Engineer: A tryptophan on one of the target's strands lies among all three CDRs of this nanobody. The target is a DUF1349 domain-containing protein from Bdelloidea.

Target sequence: MCSLTGAERDNGHFYYRSLPGDEKFLVTVNVQGKYNARYDQGGLMLRINEKNWIKCGVEYVDDKVTPLVDGKQFASVVVTVNGWSDWSIVSTDSPDVLKLRVGREKEAIHIEYAEGENGEFKMMRLAYFPVIDEKQSLMVGIMCASPYKDSHGFDVEFEKFNII

Starting nanobody: ELQLVESGGGLVQAGGSLTVSCAASGRTNLILTMAWSRQAPGKERELVAGINTGGQTNYADTVKGRFTISRDNAKNTLYLQMNSLKPEDTAMYYCAALVADLEDGLARYEYWGQGTQVTVSG

Predicted structure:
């Protein structure tokens, strides 16, 4: 489920747990969405603050209005550190489910994905991300968004969301 | 607050070359990808080429091998080198950028320039 028209902005929802800022972890989830408007998204987010966050998962991009890539589901990672963002994107075969696995080892974040229930995990991104004081919170959770202004939203399901 | 200004359009003979440019100013640090699109009279706007922050590029089939997109990050300028131009390349060429929103990290904003006209005669 992802409500794309709630009392907040149309740009998304983020359901998270707060962890100590220096904690090692491994987070997994299976994402299954009925993406239909460009920039429809479903996946995981790591967030310290407005200038330091990572989003990864499915991003639906179609070429009819903003022709950045072919219109289909992509595995997508945006890493923002100190207010500077970069975007990694990989074509998929638009699987029924995308599996995500994200692990932290100090400043290193390992981002892996698998296409389909029986797919093998592939490394998508190794990224730097700051380790902060253990008394400060790191938000880790699932997210979805349908930010395109003409969007009417979409359904997305998250299964087996787990943080170790 | 991102602004995109295209330049370099003009009249060129078939078989010729032309470079169009797009200067970006404002919050350029949030740009995820940039692209050139074009719109000929009476037709829908179509992708010409795109480039992301990692330098990955994509091109419409109709321009592959003739057009090259590139980006100078130091100057925040996007380029489209167009070679072997054909009359059917005649169009208004628009610069576009996809930007991430910093406040919640979930929004995507599209910015468009006003366009620069390319006319291929002959």
């Amino acid at each position: 489920m992802c409500s794309l028209t709630g009392a907040e902005r149309d740009n998304g929802h983020f359901y998270y747990r707060s962890l100590p800022g220096d904690e090692k972890f491994l987070v997994t989830v299976n994402v299954q969405g009925k993406y239909n408007a460009r920039y429809d998204q479903g996946g995981l987010m790591l967030r310290i603050n407005e200038k330091n966050w990572i989003k990864c998962g499915v991003e639906y991009v179609d070429d009819k209005v903003t022709p950045l890539v072919d219109g289909k589901q992509f595995a997508s990672v945006v890493v923002t550190v100190n207010g500077w963002s970069d975007w990694s994107i990989v074509s998929t075969d638009s699987p029924d489910v995308l599996k995500l696995r994200v692990g932290r080892e100090k400043e290193a974040i390992h981002i892996e994905y698998a296409e389909g229930e029986n797919g093998e995990f592939k490394m998508m991104r190794l990224a730097y991300f700051p380790v902060i004081d253990e008394k400060q919170s790191l938000m880790v959770g699932i997210m979805c968004a349908s930010p395109y202004k003409d969007s009417h939203g979409f359904d997305v399901e998250f299964e087996k969301f787990n943080i170790i | 607050e991102l602004q995109l200004v295209e330049s370099g359009g003009g009249l060129v003979q078939a078989g010729g070359s032309l470079t169009v440019s797009c200067a970006a100013s404002g919050r350029t640090n949030l740009i995820l990808t940039m692209a050139w699109s074009r719109q000929a009279p009476g037709k829908e706007r179509e992708l010409v080429a795109g480039i992301n922050t990692g330098g990955q590029t994509n091109y419409a089939d109709t321009v592959k091998g003739r057009f090259t997109i590139s980006r100078d990050n130091a100057k925040n300028t996007l380029y489209l080198q167009m070679n072997s131009l054909k009359p059917e390349d005649t169009a208004m060429y628009y610069c576009a950028a996809l930007v991430a929103d910093l406040e919640d990290g979930l929004a995507r904003y599209e910015y468009w320039g006003q366009g620069t006209q390319v006319t291929v005669s002959g």

How do they meet?

Analyst: That tryptophan is Trp87, numbering sequentially along each chain, with no antibody scheme. Binder Leu32, Thr33 and Leu98 rest against it, while CDR3 also reaches target Arg38, Tyr39 and Glu59. All structures and binding effects here are computed, and only experiments could confirm them. Each mutant is compared with the parent, the best design so far.

Engineer: What does E110I do in CDR3?

Analyst: Predicted binding is weaker. Glu110 forms a salt bridge with target Arg38 and both hydrogen-bonds to and lies against Tyr39. Isoleucine cannot make those polar bonds, a likely cost, though the mutant has no reliable pose to inspect.

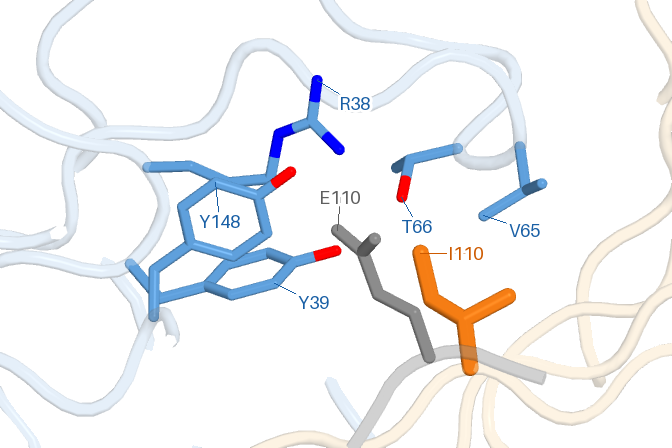
E110I near target Arg38 and Tyr39, with the old side chain gray, the new one orange and target residues blue. Throughout, dashed lines are the polar contacts of just the one model drawn; the text goes by what most predictions agree on, which may be fewer bonds.

Engineer: And R108L, in the same loop?

Analyst: Predicted affinity decreases. Arg108 pairs with target Glu59, hydrogen-bonds to Gln41 and leans on Tyr39. Leucine would remove a positive charge near target Lys55, but presumably gives up more than it relieves. Its placement is uncertain.

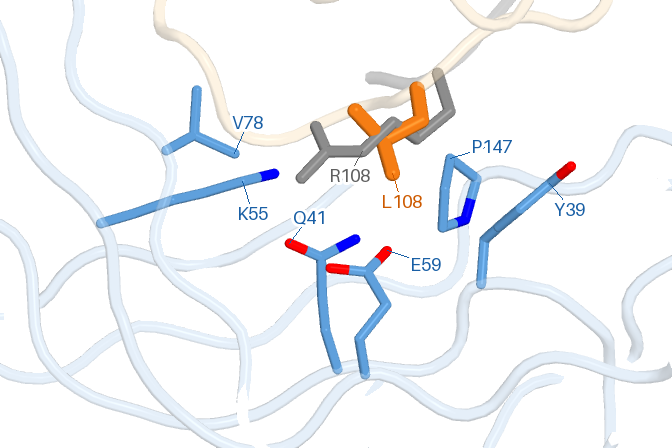
R108L among target Tyr39, Gln41, Lys55 and Glu59.

Engineer: How does L102F fare, also in CDR3?

Analyst: It comes out behind in the prediction. Leu102 only grazes the target around Glu50, Trp53 and Gly83. The mutant cannot be positioned with confidence, so the contacts leave this result unexplained.

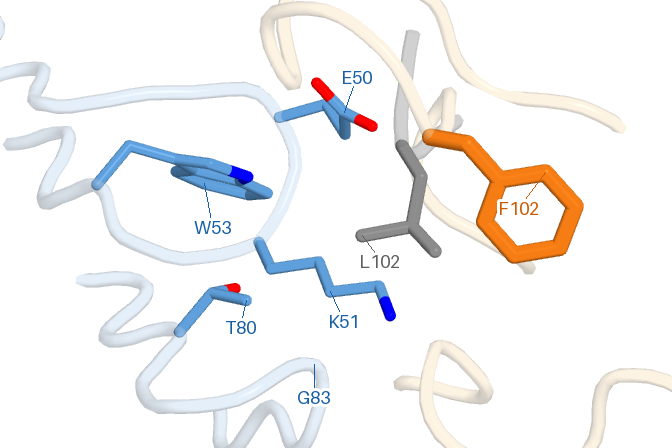
L102F beside target Glu50, Lys51, Trp53 and Gly83.

Engineer: What about L32F in CDR1?

Analyst: The replacement is computed to be unfavorable. Leu32 fits against target Val78 and Trp87. A rigid ring may be too bulky there, although no dependable pose shows a clash.

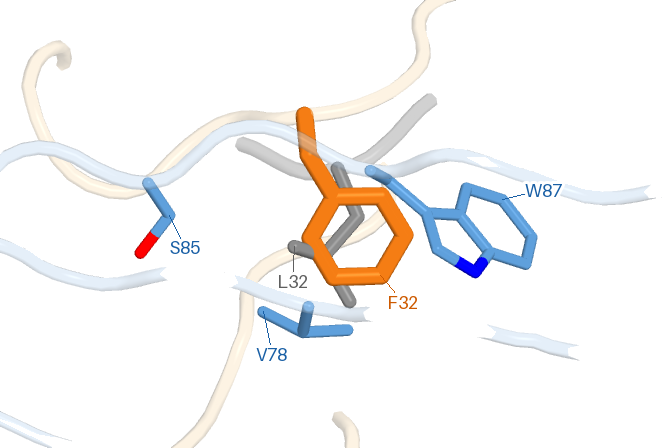
L32F with target Val78, Ser85 and Trp87.

Engineer: What happens with N52F in CDR2?

Analyst: The modelled interface improves greatly, and this mutant becomes the parent. Asn52 hardly reaches target Trp87 and Ile89, whereas phenylalanine presses against both, plus Thr66 and Pro67. The ring appears to cover a largely nonpolar patch that a small amide leaves open. Binder Leu47 and Ala96 also gain contact with target Val65, though Leu32 leaves target Val78 and Thr53 loses its hydrogen bond to the Trp87 backbone.

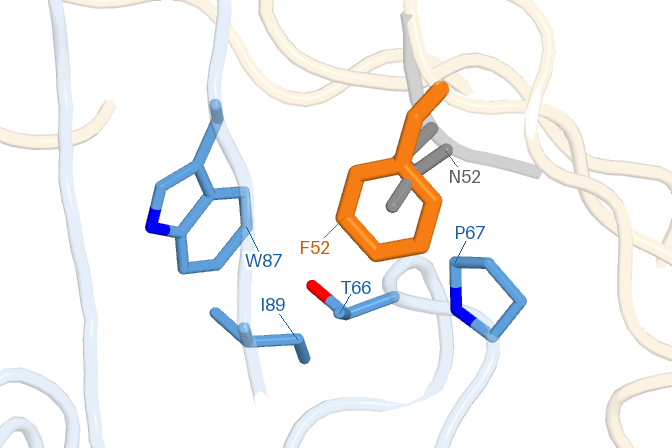
N52F among target Thr66, Pro67, Trp87 and Ile89.

Engineer: And T33F in CDR1, on that parent?

Analyst: Predicted affinity increases, so Phe33 is carried forward with Phe52. Threonine contacts target Pro67 and Trp87; phenylalanine spans Val65 and Trp87, plausibly burying more hydrophobic surface. Binder Phe52 shifts from target Pro67 to Val65, binder Asn58 moves its hydrogen bond from the Pro67 backbone to that of Val65, and Leu32 regains target Val78.

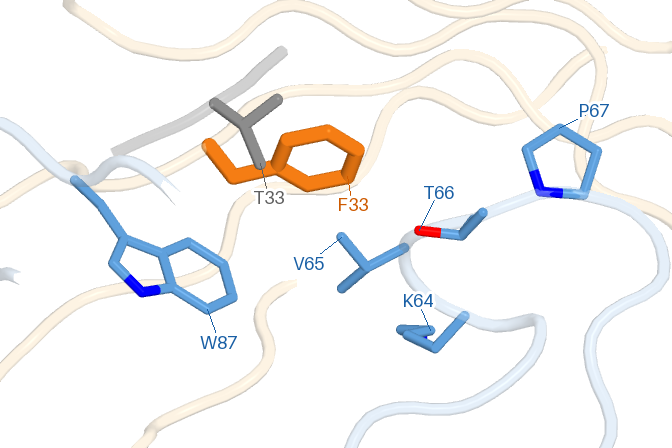
T33F beside target Val65, Pro67 and Trp87.

Engineer: What does D104E do in CDR3?

Analyst: The modelled interface deteriorates. In this parent, Asp104 only skims target Met45, Arg47 and Trp53, and glutamate is just as loosely placed by Asn11 and Met45. The cost may be indirect: binder Phe52 and Asn58 let go of target Val65, and Arg108 loses its hydrogen bond to target Gln41.

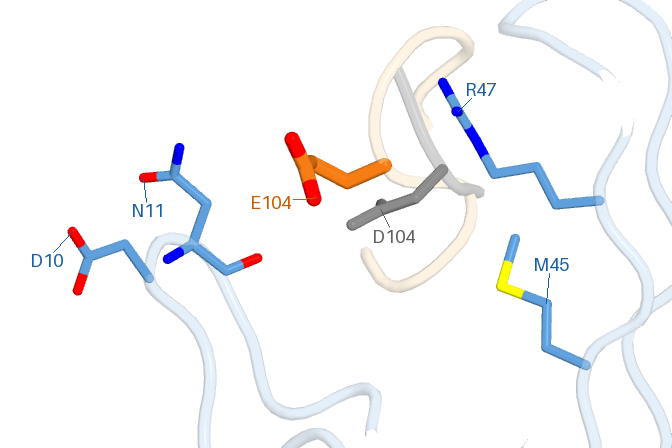
D104E near target Asn11, Met45 and Arg47.

Engineer: And next door, G105I?

Analyst: Predicted binding is weaker. Glycine scarcely meets target Trp53, while isoleucine settles against Met45, Arg47 and Trp53. However, binder Leu32 loses target Val78, and Phe52 and Asn58 lose Val65. Glycine may permit a loop shape worth more than the added local packing.

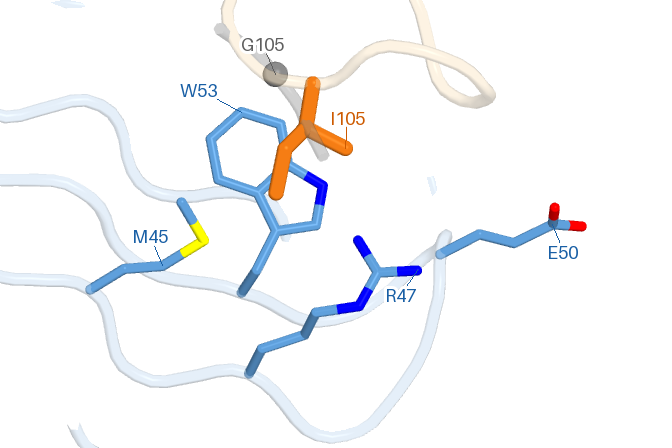
G105I with target Met45, Arg47 and Trp53.

Engineer: Back in CDR1, how does F33A compare?

Analyst: It comes out far behind in the prediction, so Phe33 stays. Alanine touches target Pro67 and Trp87 but misses Val65, which binder Phe52 and Asn58 also lose. Since both alanine and threonine trail phenylalanine, the ring's reach from Trp87 to Val65 seems to matter.

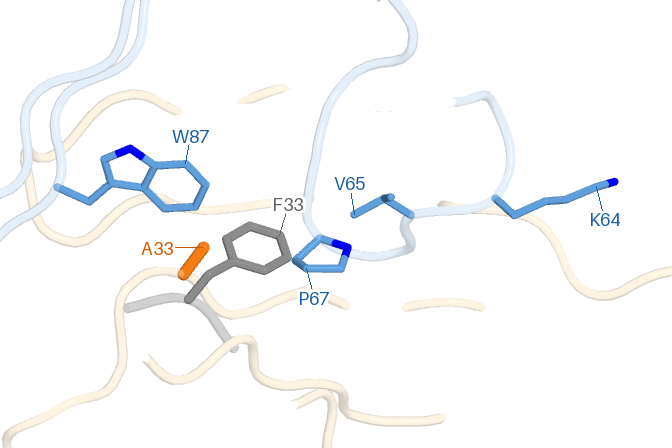
F33A beside target Val65, Pro67 and Trp87.

Engineer: What about L32V?

Analyst: Predicted affinity decreases. Valine keeps target Trp87 but trades Val78 for Ser85, and binder Leu106 and Arg108 lose their hydrogen bonds to target Gln41. Taken with L32F, this suggests that leucine is long enough to reach Val78 without crowding the site.

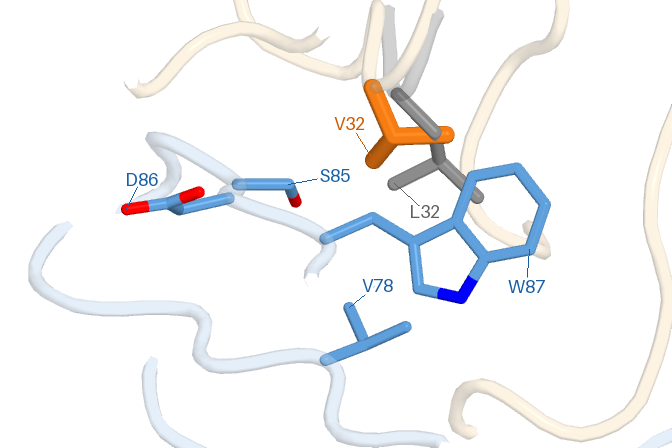
L32V near target Val78, Ser85 and Trp87.

Engineer: And its neighbor, I31V?

Analyst: Predicted binding is essentially unchanged, and the parent keeps Ile31. Either side chain merely brushes target Ser85, so trimming a methyl group probably removes little from the interface.

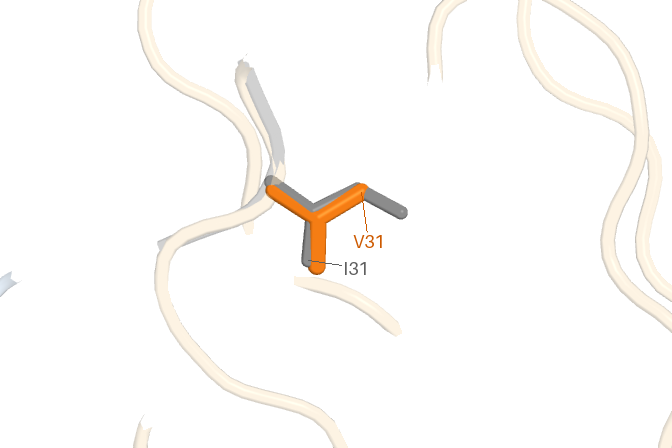
I31V, with no target residue near enough to be drawn.

Engineer: What does N29R do, also in CDR1?

Analyst: The modelled interface deteriorates sharply. Asn29 hydrogen-bonds to the backbone of target Gly83, rests on Trp84 and makes a main-chain hydrogen bond with Ser85. Arginine still touches Gly83 and Trp84 but makes neither bond, and binder Phe52 and Asn58 lose target Val65. A short amide seems suited to holding CDR1 against this strand.

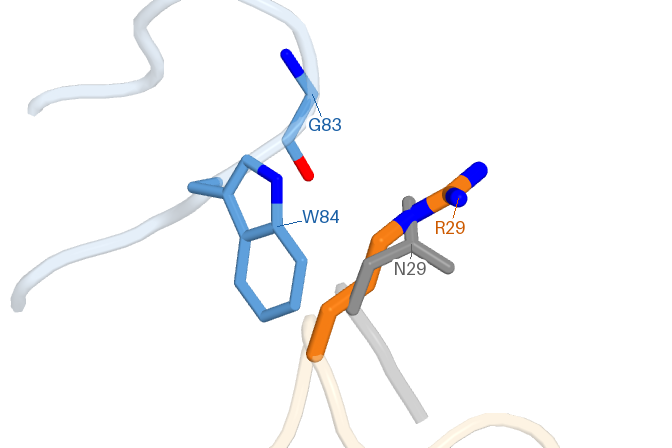
N29R beside target Gly83 and Trp84.

Engineer: How about L98Y in CDR3?

Analyst: Predicted binding is much weaker. Leu98 bridges target Tyr39 and Trp87. Tyrosine keeps Tyr39 but exchanges Trp87 for Val65, which binder Phe52 and Asn58 no longer contact. The larger ring apparently cannot occupy leucine's place.

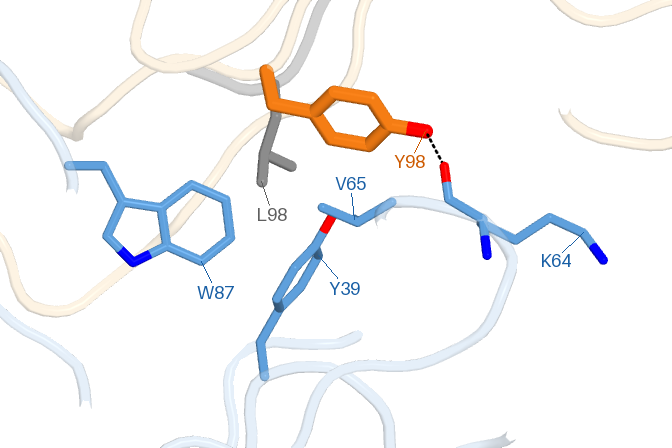
L98Y among target Tyr39, Val65 and Trp87.

Engineer: And N29Y in CDR1?

Analyst: It is computed to be strongly unfavorable. No trustworthy pose emerges, so tyrosine's contacts are unknown. As with arginine, a large side chain may disrupt the close hydrogen bonding of Asn29 to target Gly83 and Ser85.

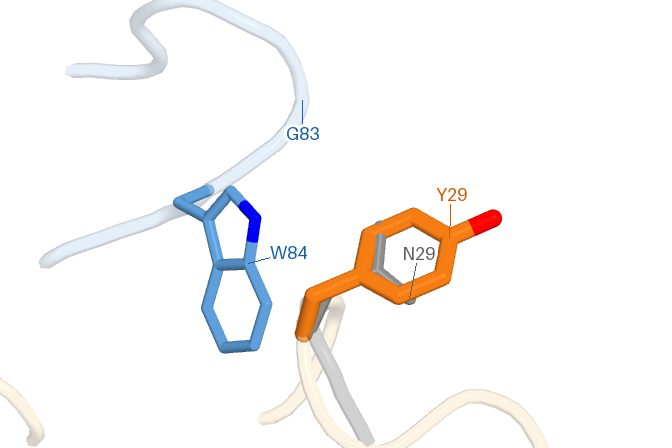
N29Y laid onto the parent's pose, near target Gly83 and Trp84.

Engineer: What happens with E110D in CDR3?

Analyst: Predicted affinity decreases greatly. Aspartate retains the salt bridge to target Arg38 and the hydrogen bond to Tyr39, but loses glutamate's packing against Tyr39 and Lys64. Binder Arg108 also loses its bond to target Gln41. Together with E110I, this suggests the position needs both the carboxylate and the length.

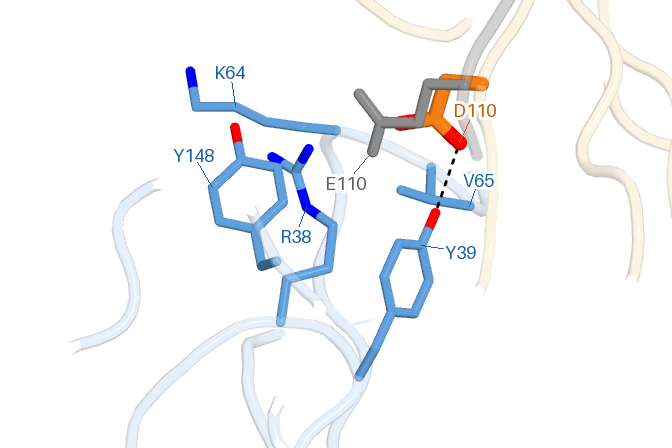
E110D with target Arg38, Tyr39 and Lys64.

Engineer: And L98F?

Analyst: That mutant comes out far behind in the prediction. Phenylalanine leaves target Tyr39 and Trp87 for Lys64 and Val65, while binder Glu110 loses Lys64. Both aromatic replacements give up Trp87, which points to ring size or shape as the problem more than tyrosine's hydroxyl.

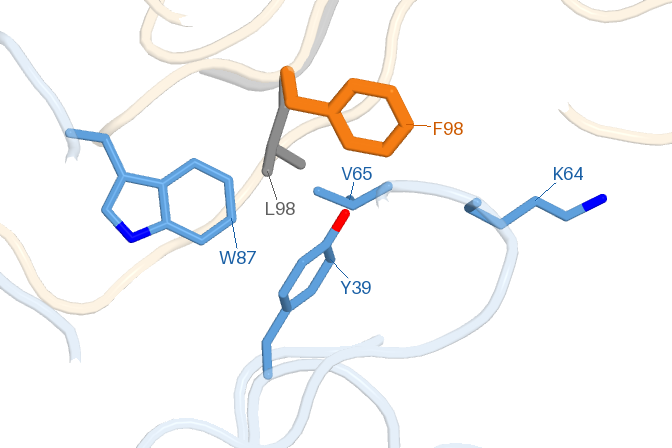
L98F among target Tyr39, Lys64, Val65 and Trp87.

Engineer: What does T53A do in CDR2?

Analyst: Predicted binding is weaker. Both residues sit against target Asp86, so the local contacts do not explain it. Farther away, binder Glu110 and Trp112 lose target Lys64, and Arg108 loses its bond to Gln41, perhaps reflecting a shift in how the nanobody sits.

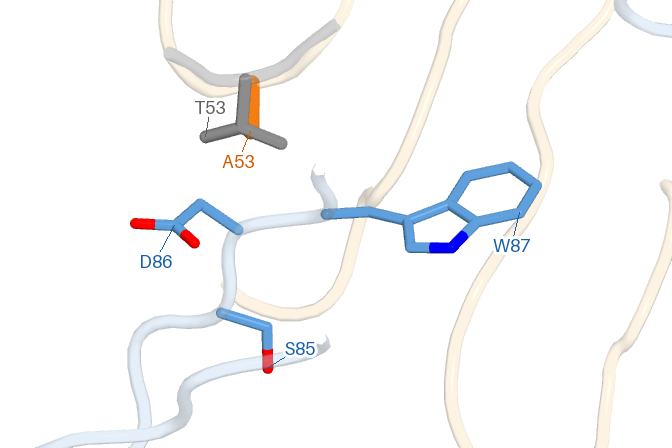
T53A near target Ser85, Asp86 and Trp87.

Engineer: How does L106G fare in CDR3?

Analyst: Predicted affinity increases greatly, and this mutant becomes the parent. Glycine gives up leucine's contacts with target Gly12, Met45, Met143 and Ala145 but keeps the backbone hydrogen bond to Gln41. Binder Leu102 takes over from Glu103 in bonding through its backbone to target Arg47 and gains contact with Glu50, while Leu32 adds target Ser85. Less bulk or more backbone freedom may let the loop settle, though the contacts alone do not account for so large a gain.

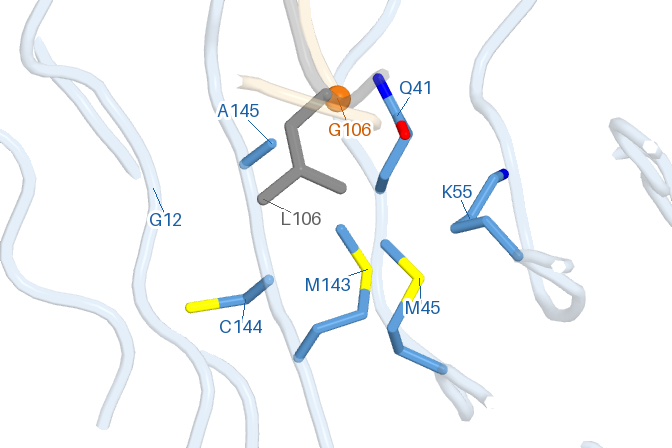
L106G with target Gln41, Met45, Met143 and Ala145.

Engineer: Which design is best overall?

Analyst: The one carrying T33F, N52F and L106G. Its predicted binding is far stronger than that of the starting nanobody, and its interface is modelled with confidence.

Final sequence: ELQLVESGGGLVQAGGSLTVSCAASGRTNLILFMAWSRQAPGKERELVAGIFTGGQTNYADTVKGRFTISRDNAKNTLYLQMNSLKPEDTAMYYCAALVADLEDGGARYEYWGQGTQVTVSG

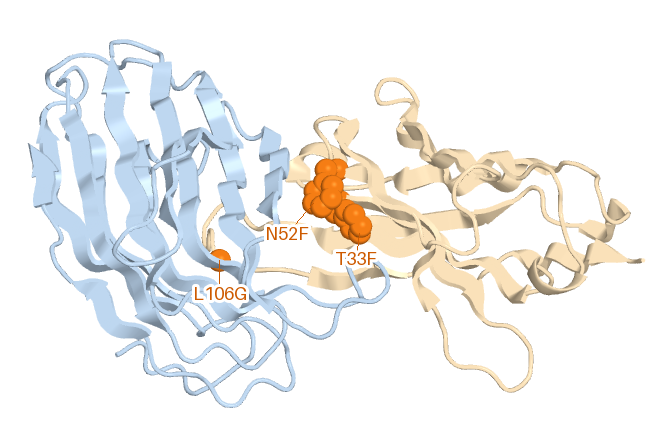
The final complex, with the target pale blue, the binder pale orange and side chains that differ from the start as orange spheres.

Engineer: So what does this target want from a binder?

Analyst: The predictions favor a fitted hydrophobic cover over target Trp87. Phenylalanines at binder positions 33 and 52 link it to target Val65, Leu32 links it to Val78, and Leu98 links it to Tyr39. Around that core, they favor polar groups of a particular reach: binder Asn29 for the backbone of target Gly83 and Ser85, Arg108 for target Glu59, and Glu110 for target Arg38 and Tyr39. They also prefer glycine at binder positions 105 and 106, and Thr53, Leu102 and Asp104 over the replacements tried, while position 31 tolerates valine.

On the binder, they argue against aromatic rings at 32 and 98, large side chains at 29, small ones at 33 and 52, shortening 32 or 110, and removing the charge at 108 or 110. Extra local packing is an unreliable guide here, since at both 105 and 106 the residue that touches less of the target comes out ahead in the prediction.